The target was UPF0342 protein M6_Spy0643, from Bacillota. Its site was mostly helical, with nonpolar patches bordered by glutamines and charged residues.

Target sequence: MSQEIYDYANQLERAVRALPEYQKVLEVKEAIQADASASQLFDEFVAMQEKIQGMMQSGQMPTAEEQTSIQELSQKIEANDQLKAYFEAQQALSVYMSDIERIVFAPLKDLVK

Starting minibinder, 84 residues: SKEEIKRRIIRFLRSLAKIVKKQKGSDRKILAKIIHEIFFPVARDNGILWEEIYEAWAEIMSEVFGDEDEDEFERRRRRRRRRR

This is the structural model for those sequences.
Amino acid sequence: MSQEIYDYANQLERAVRALPEYQKVLEVKEAIQADASASQLFDEFVAMQEKIQGMMQSGQMPTAEEQTSIQELSQKIEANDQLKAYFEAQQALSVYMSDIERIVFAPLKDLVK
Amino acid sequence: SKEEIKRRIIRFLRSLAKIVKKQKGSDRKILAKIIHEIFFPVARDNGILWEEIYEAWAEIMSEVFGDEDEDEFERRRRRRRRRR
């Protein structure tokens, strides 16, 4: 058993936490949690996310109703500076995480071929 | 199954590209970010790499960026097209 692979994983975790994009998400999330209206709007997003995730898992296709709800939620978020900043920061962080995911899982993807 | 969930994500992303197209400029960016944050965890939690659904995602990003911005979308497209 190689302890080095776990050392590398821990180094990667520390590097991700050190990203300015990660720190920005933490900052904005704390600000949202301290603001009742921003927190309520964030809860609306979480509920929407959970609903769509459940539909994808159960074999239901999200409908025009969900599309309209996403659009309406987007308009509320655009009008809220804290939520807007959160999604901007989270998108930037997600780009890094997508690239890391691809690199880390390439060996396993190769084994399935 | 993973492949069924992937097809559902792709289909819904393509429907949402039409919604993104109808938005005003800056509203397109935030809507696209929200859509990403809804589906990124779904893909991750089902073992689907974002790259596997990237073409459907690229349709949304093309509506957001058009020819006015050369960020991550254009850099990734240029890399793919250079392979011969």

Initially, binder helix 1 lay against target M56, M61, Q67 and I70, while helix 2 covered target F45, I52 and F87. The following loop and helix 3 reached target E101, R102 and F105. All structures were modelled, and all binding outcomes were predicted from them rather than measured. Each variant was built from and compared with the reference, the best design so far.

## Variant 1

S26F, E37N and E72A left predicted binding about the same. Binder N37 lost the glutamate's hydrogen bond to target S94 but added one to Q49, while binder F26 met target S74 and Q75. These changes may have balanced, and the starting design remained the reference.

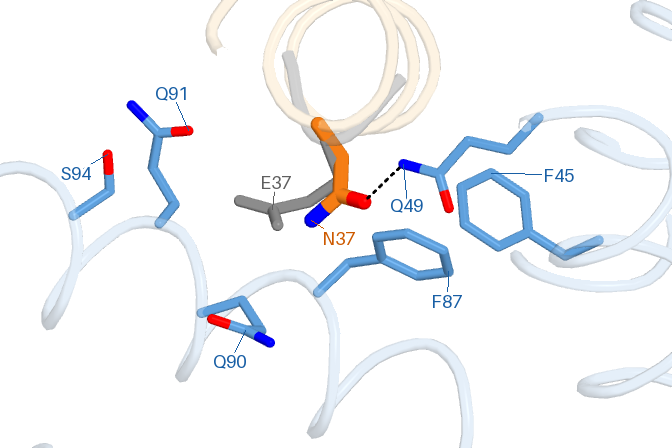
E37N near target Q49, F87 and S94, with the old side chain gray, the new one orange and target residues blue. Here and below, any dashes link polar atoms that lie close in one sampled model; the text follows the consensus of the predictions, so the two can differ.

## Variant 2

With I30V, F39M and E72W, expected affinity held steady. Binder V30 kept target E78 but lost I77 and K84, and binder M39 only grazed target I52. That reduced packing appeared tolerable, but nothing was carried forward.

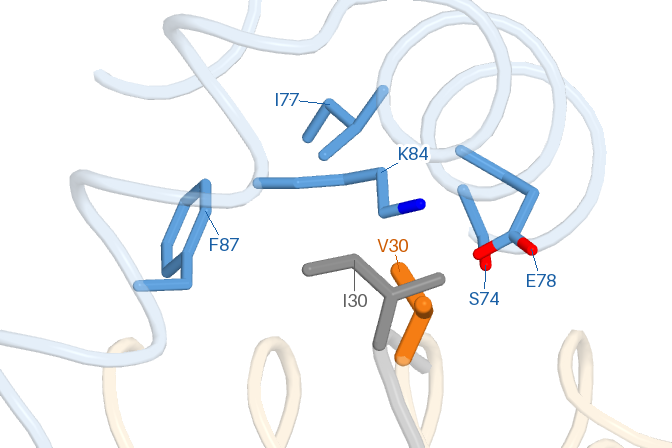
I30V beside target I77, E78 and K84.

## Variant 3

Q23D, L49F and E51I were predicted to diminish binding greatly. Binder D23 lost target Q71, and binder positions 49 and 51 both lost target R102, including a salt bridge from E51. Loosening both ends of the interface at once may have been costly.

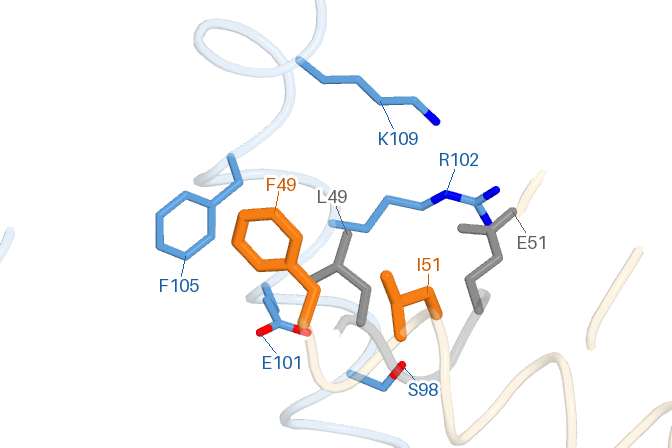
L49F and E51I near target E101, R102 and F105.

## Variant 4

K22E, D27K and E37V were predicted to boost binding greatly. Binder D27 had sat near the similarly negative target E78; K27 rested against it, plausibly relieving repulsion. Binder V37 gave up a hydrogen bond to target S94 but offered a nonpolar surface to target F87. Binder position 22 made no stable contact. No substitution could be credited alone, and all three entered the new reference.

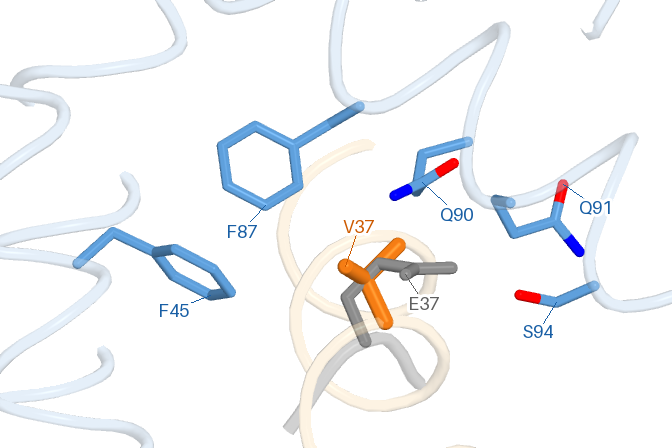
E37V among target F45, F87, Q90 and Q91.

## Variant 5

After R80M, R83D and R84Q, the modelled interface was essentially unchanged. These positions at the binder's C-terminus had no lasting target contact before or after, and the reference stood.

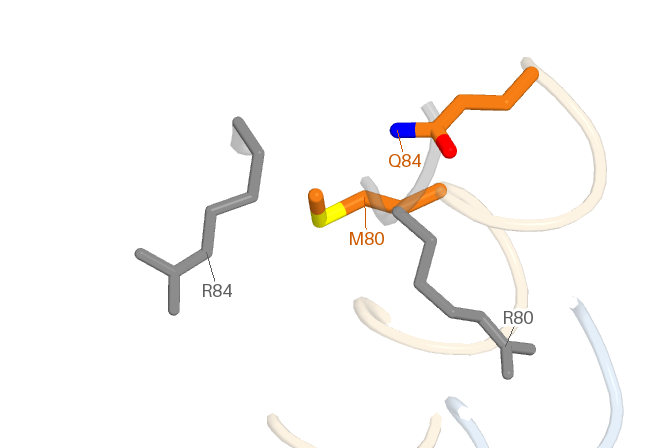
R80M and R84Q, with the old binder overlaid on the new pose and no target residue near enough to draw.

## Variant 6

R11M, L16M and E51K were expected to reduce affinity. Binder M11 largely withdrew from target M61, and charge reversal at binder position 51 removed the reference's salt bridge to target K109. Those changes may have outweighed binder M16's added contact with target Q67.

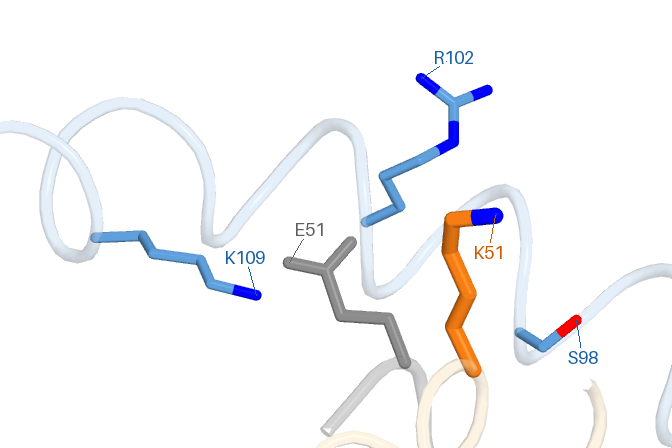
E51K near target S98, R102 and K109.

## Variant 7

L16V, K27V and F40Y made little difference to predicted binding and were not kept. Binder V16 loosened against target I70, while binder Y40 traded contacts with target S94, M97 and S98 for a hydrogen bond to E101. Binder V27 still touched target E78, suggesting that a positive charge was not essential there.

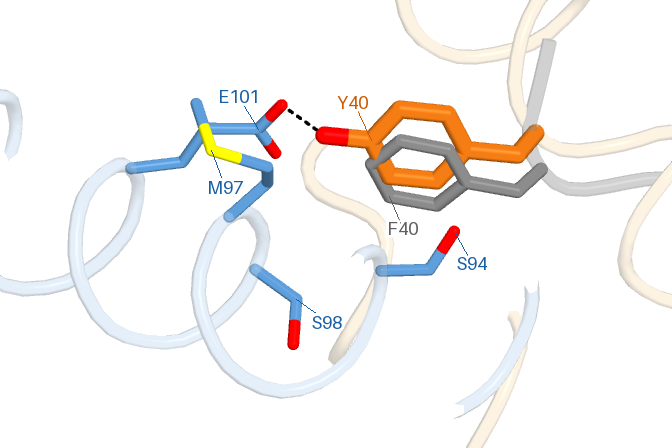
F40Y beside target S94, M97, S98 and E101.

## Variant 8

With R8F, S26K and R83V, the modelled interface deteriorated. Binder F8 still lay against target G59 and M61 but could not reproduce arginine's hydrogen bond to the target M56 backbone. Binder K26 lost serine's hydrogen bond to target E78. Either polar loss could have contributed.

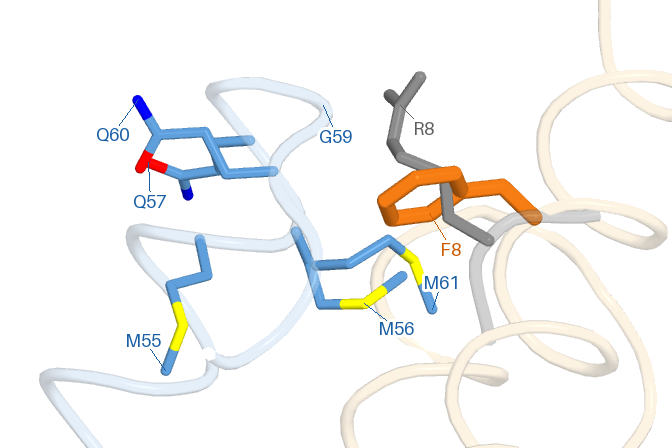
R8F against target M56, G59, Q60 and M61.

## Variant 9

L31N, H36N and L49Y lowered expected affinity. Binder N31 exchanged packing against target S74 for a hydrogen bond to E78. Binder N36 bonded to target S94 instead of Q91 and lost V95, while binder Y49 reached target K109. The binder also shifted, which obscured the cause, but the new polar contacts apparently did not compensate for lost packing.

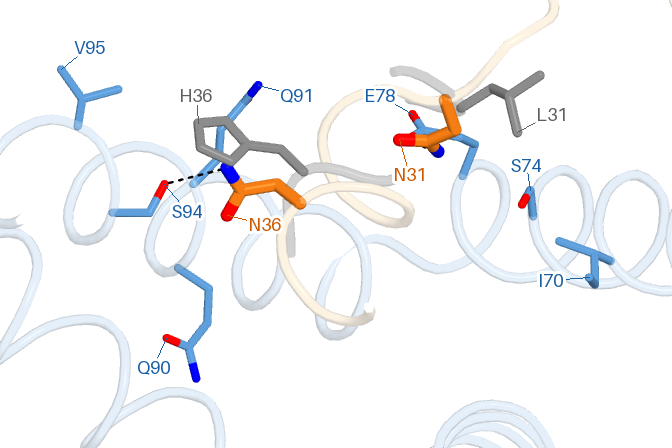
H36N and L31N near target S74, E78, Q91 and S94.

## Variant 10

The combination of L16M, L31Y and R83I was predicted to diminish binding. Binder M16 retained target I70, binder Y31 added target Q75, and binder I83 reached target D99 and I103. However, binder S26 lost its hydrogen bond to target E78, perhaps disturbed by the bulkier tyrosine.

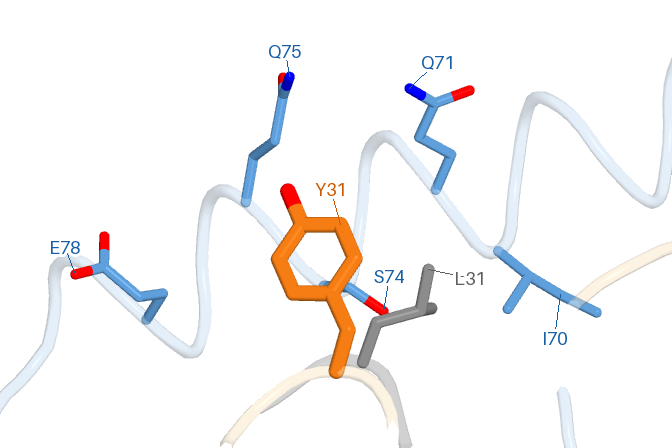
L31Y beside target S74, Q75 and E78.

## Variant 11

I5K, F12W and I34V caused the modelled interface to deteriorate. Binder W12 gained target M56 but lost I70, whereas binder V34 kept its partners. Binder K5 bonded to the target M56 backbone, while binder R8 lost that bond and some packing. This rearrangement along helix 1 was a plausible cause.

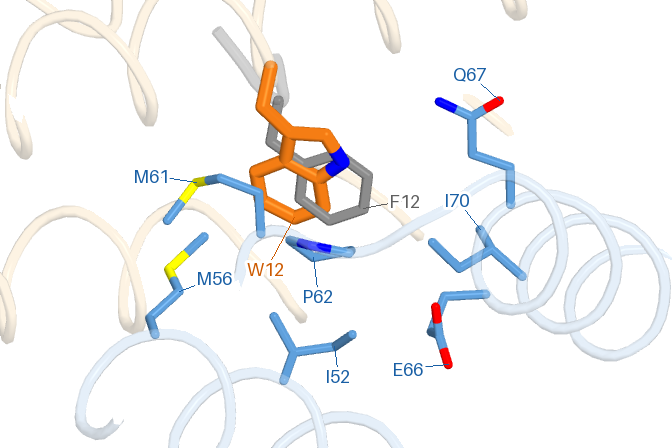
F12W among target I52, M56, P62 and I70.

## Variant 12

For I19V, R76K and R80P, expected affinity was comparable to the reference, which was retained. The smaller binder V19 still reached target Q67 and Q71, and the other two positions remained without persistent contacts.

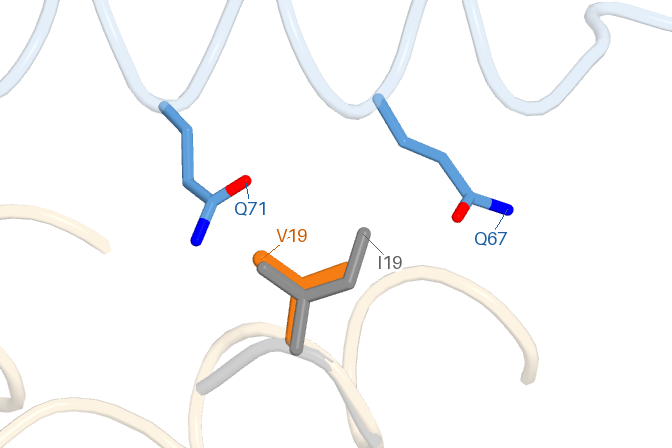
I19V beside target Q67 and Q71.

## Variant 13

L16I, I19W and R80F were expected to reduce affinity sharply. Binder I16 lost target I70, which binder W19 now touched, and binder I5, R8 and S15 each lost a contact. The large indole may have unseated helix 1, outweighing binder F80's new contacts around target R102.

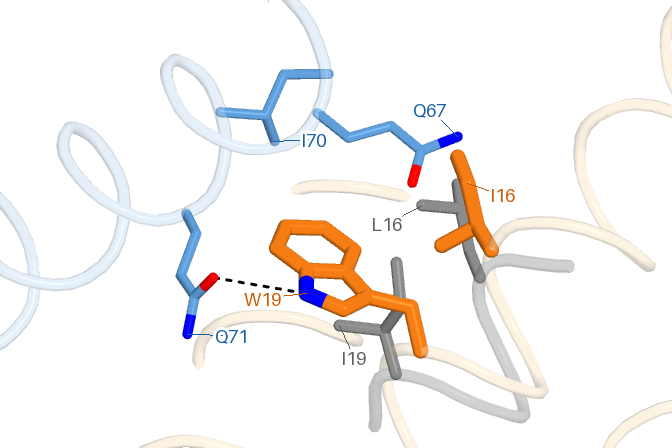
I19W and L16I near target Q67, I70 and Q71.

## Variant 14

Under L31Y, I38T and D45L, the modelled interface deteriorated severely. The binder could not be placed reliably, so its new contacts were unknown. Binder I38 had nestled among target F45, I52 and I70, where a smaller, polar threonine would probably fit poorly, although its effect was not isolated.

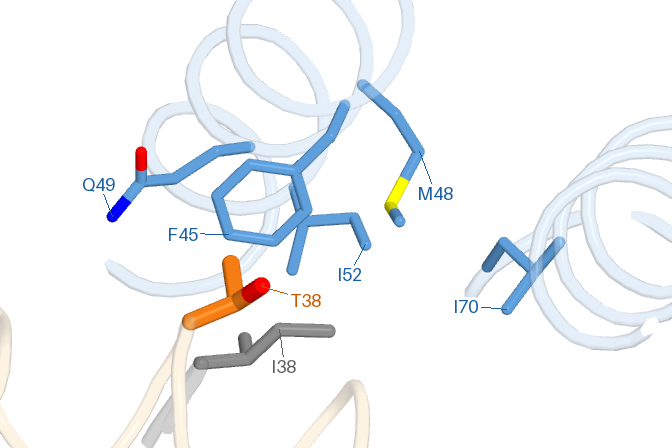
I38T with target F45, M48, I52 and I70.

## Variant 15

Q23E, F40Y and R76V had no appreciable effect on predicted binding and were not adopted. Binder Y40 again hydrogen-bonded to target E101, this time keeping its other contacts, yet brought no evident advantage. The other two positions had little or no target contact.

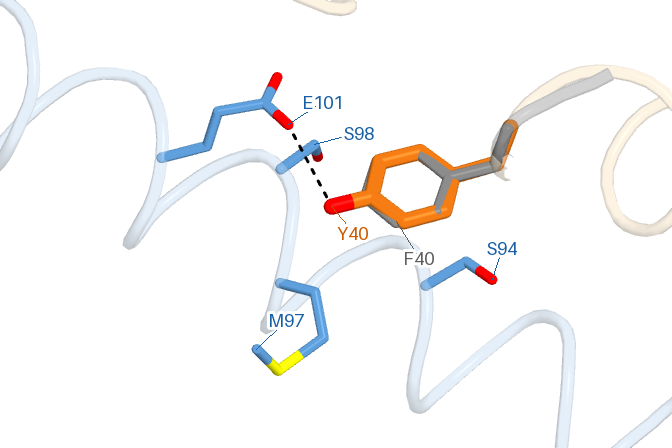
F40Y near target M97, S98 and E101.

## Variant 16

I30A, K33A and E51Q were expected to enhance affinity. Binder A30 kept target E78 but lost I77, and binder A33 met target F87 instead of E88. The small side chains may have let helix 2 settle closer. Binder Q51 exchanged the salt bridge to target K109 for contact with R102 and a hydrogen bond from its own backbone to target E101. Binder I51 and K51 had also formed that bond, so it could hardly explain the gain alone. All three substitutions were kept.

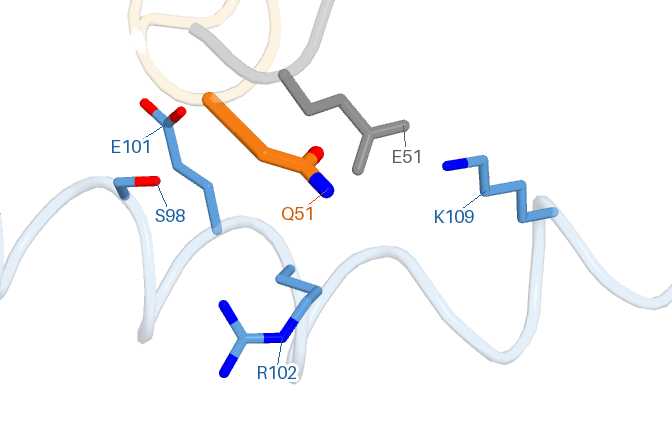
E51Q near target E101, R102 and K109.

## Final design

Variant 16 was the best overall, with predicted binding far better than at the start. It carried K22E, D27K, I30A, K33A, E37V and E51Q.

Final sequence: SKEEIKRRIIRFLRSLAKIVKEQKGSKRKALAAIIHVIFFPVARDNGILWQEIYEAWAEIMSEVFGDEDEDEFERRRRRRRRRR

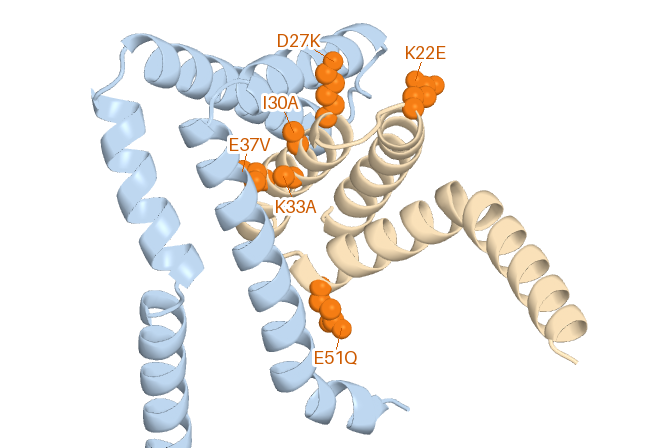
The final complex, with the target pale blue, the binder pale orange and side chains changed from the start as orange spheres.

## What the predictions favored

The predictions favored a nonpolar center, with binder I34, V37 and I38 covering target F45, I52, I70 and F87, and small residues at binder positions 30 and 33. On helix 1, they favored F12, L16 and a modest aliphatic side chain at position 19, facing the region around target Q67 and I70. Binder F40, L49 and W50 extended the packing along target S94 to F105.

At the edges, the favored designs had hydrogen bonds from binder R8 to the target M56 backbone and from binder S26 to target E78. Lysine or valine suited binder position 27, and neutral, polar glutamine suited position 51.

Because substitutions came in groups, individual preferences remained inferences. In the binder, the predictions argued against an acid facing target E78, polar replacements at 31 or 38, larger aromatics at 12, 19 or 31, and giving up the hydrogen bonds of R8 and S26.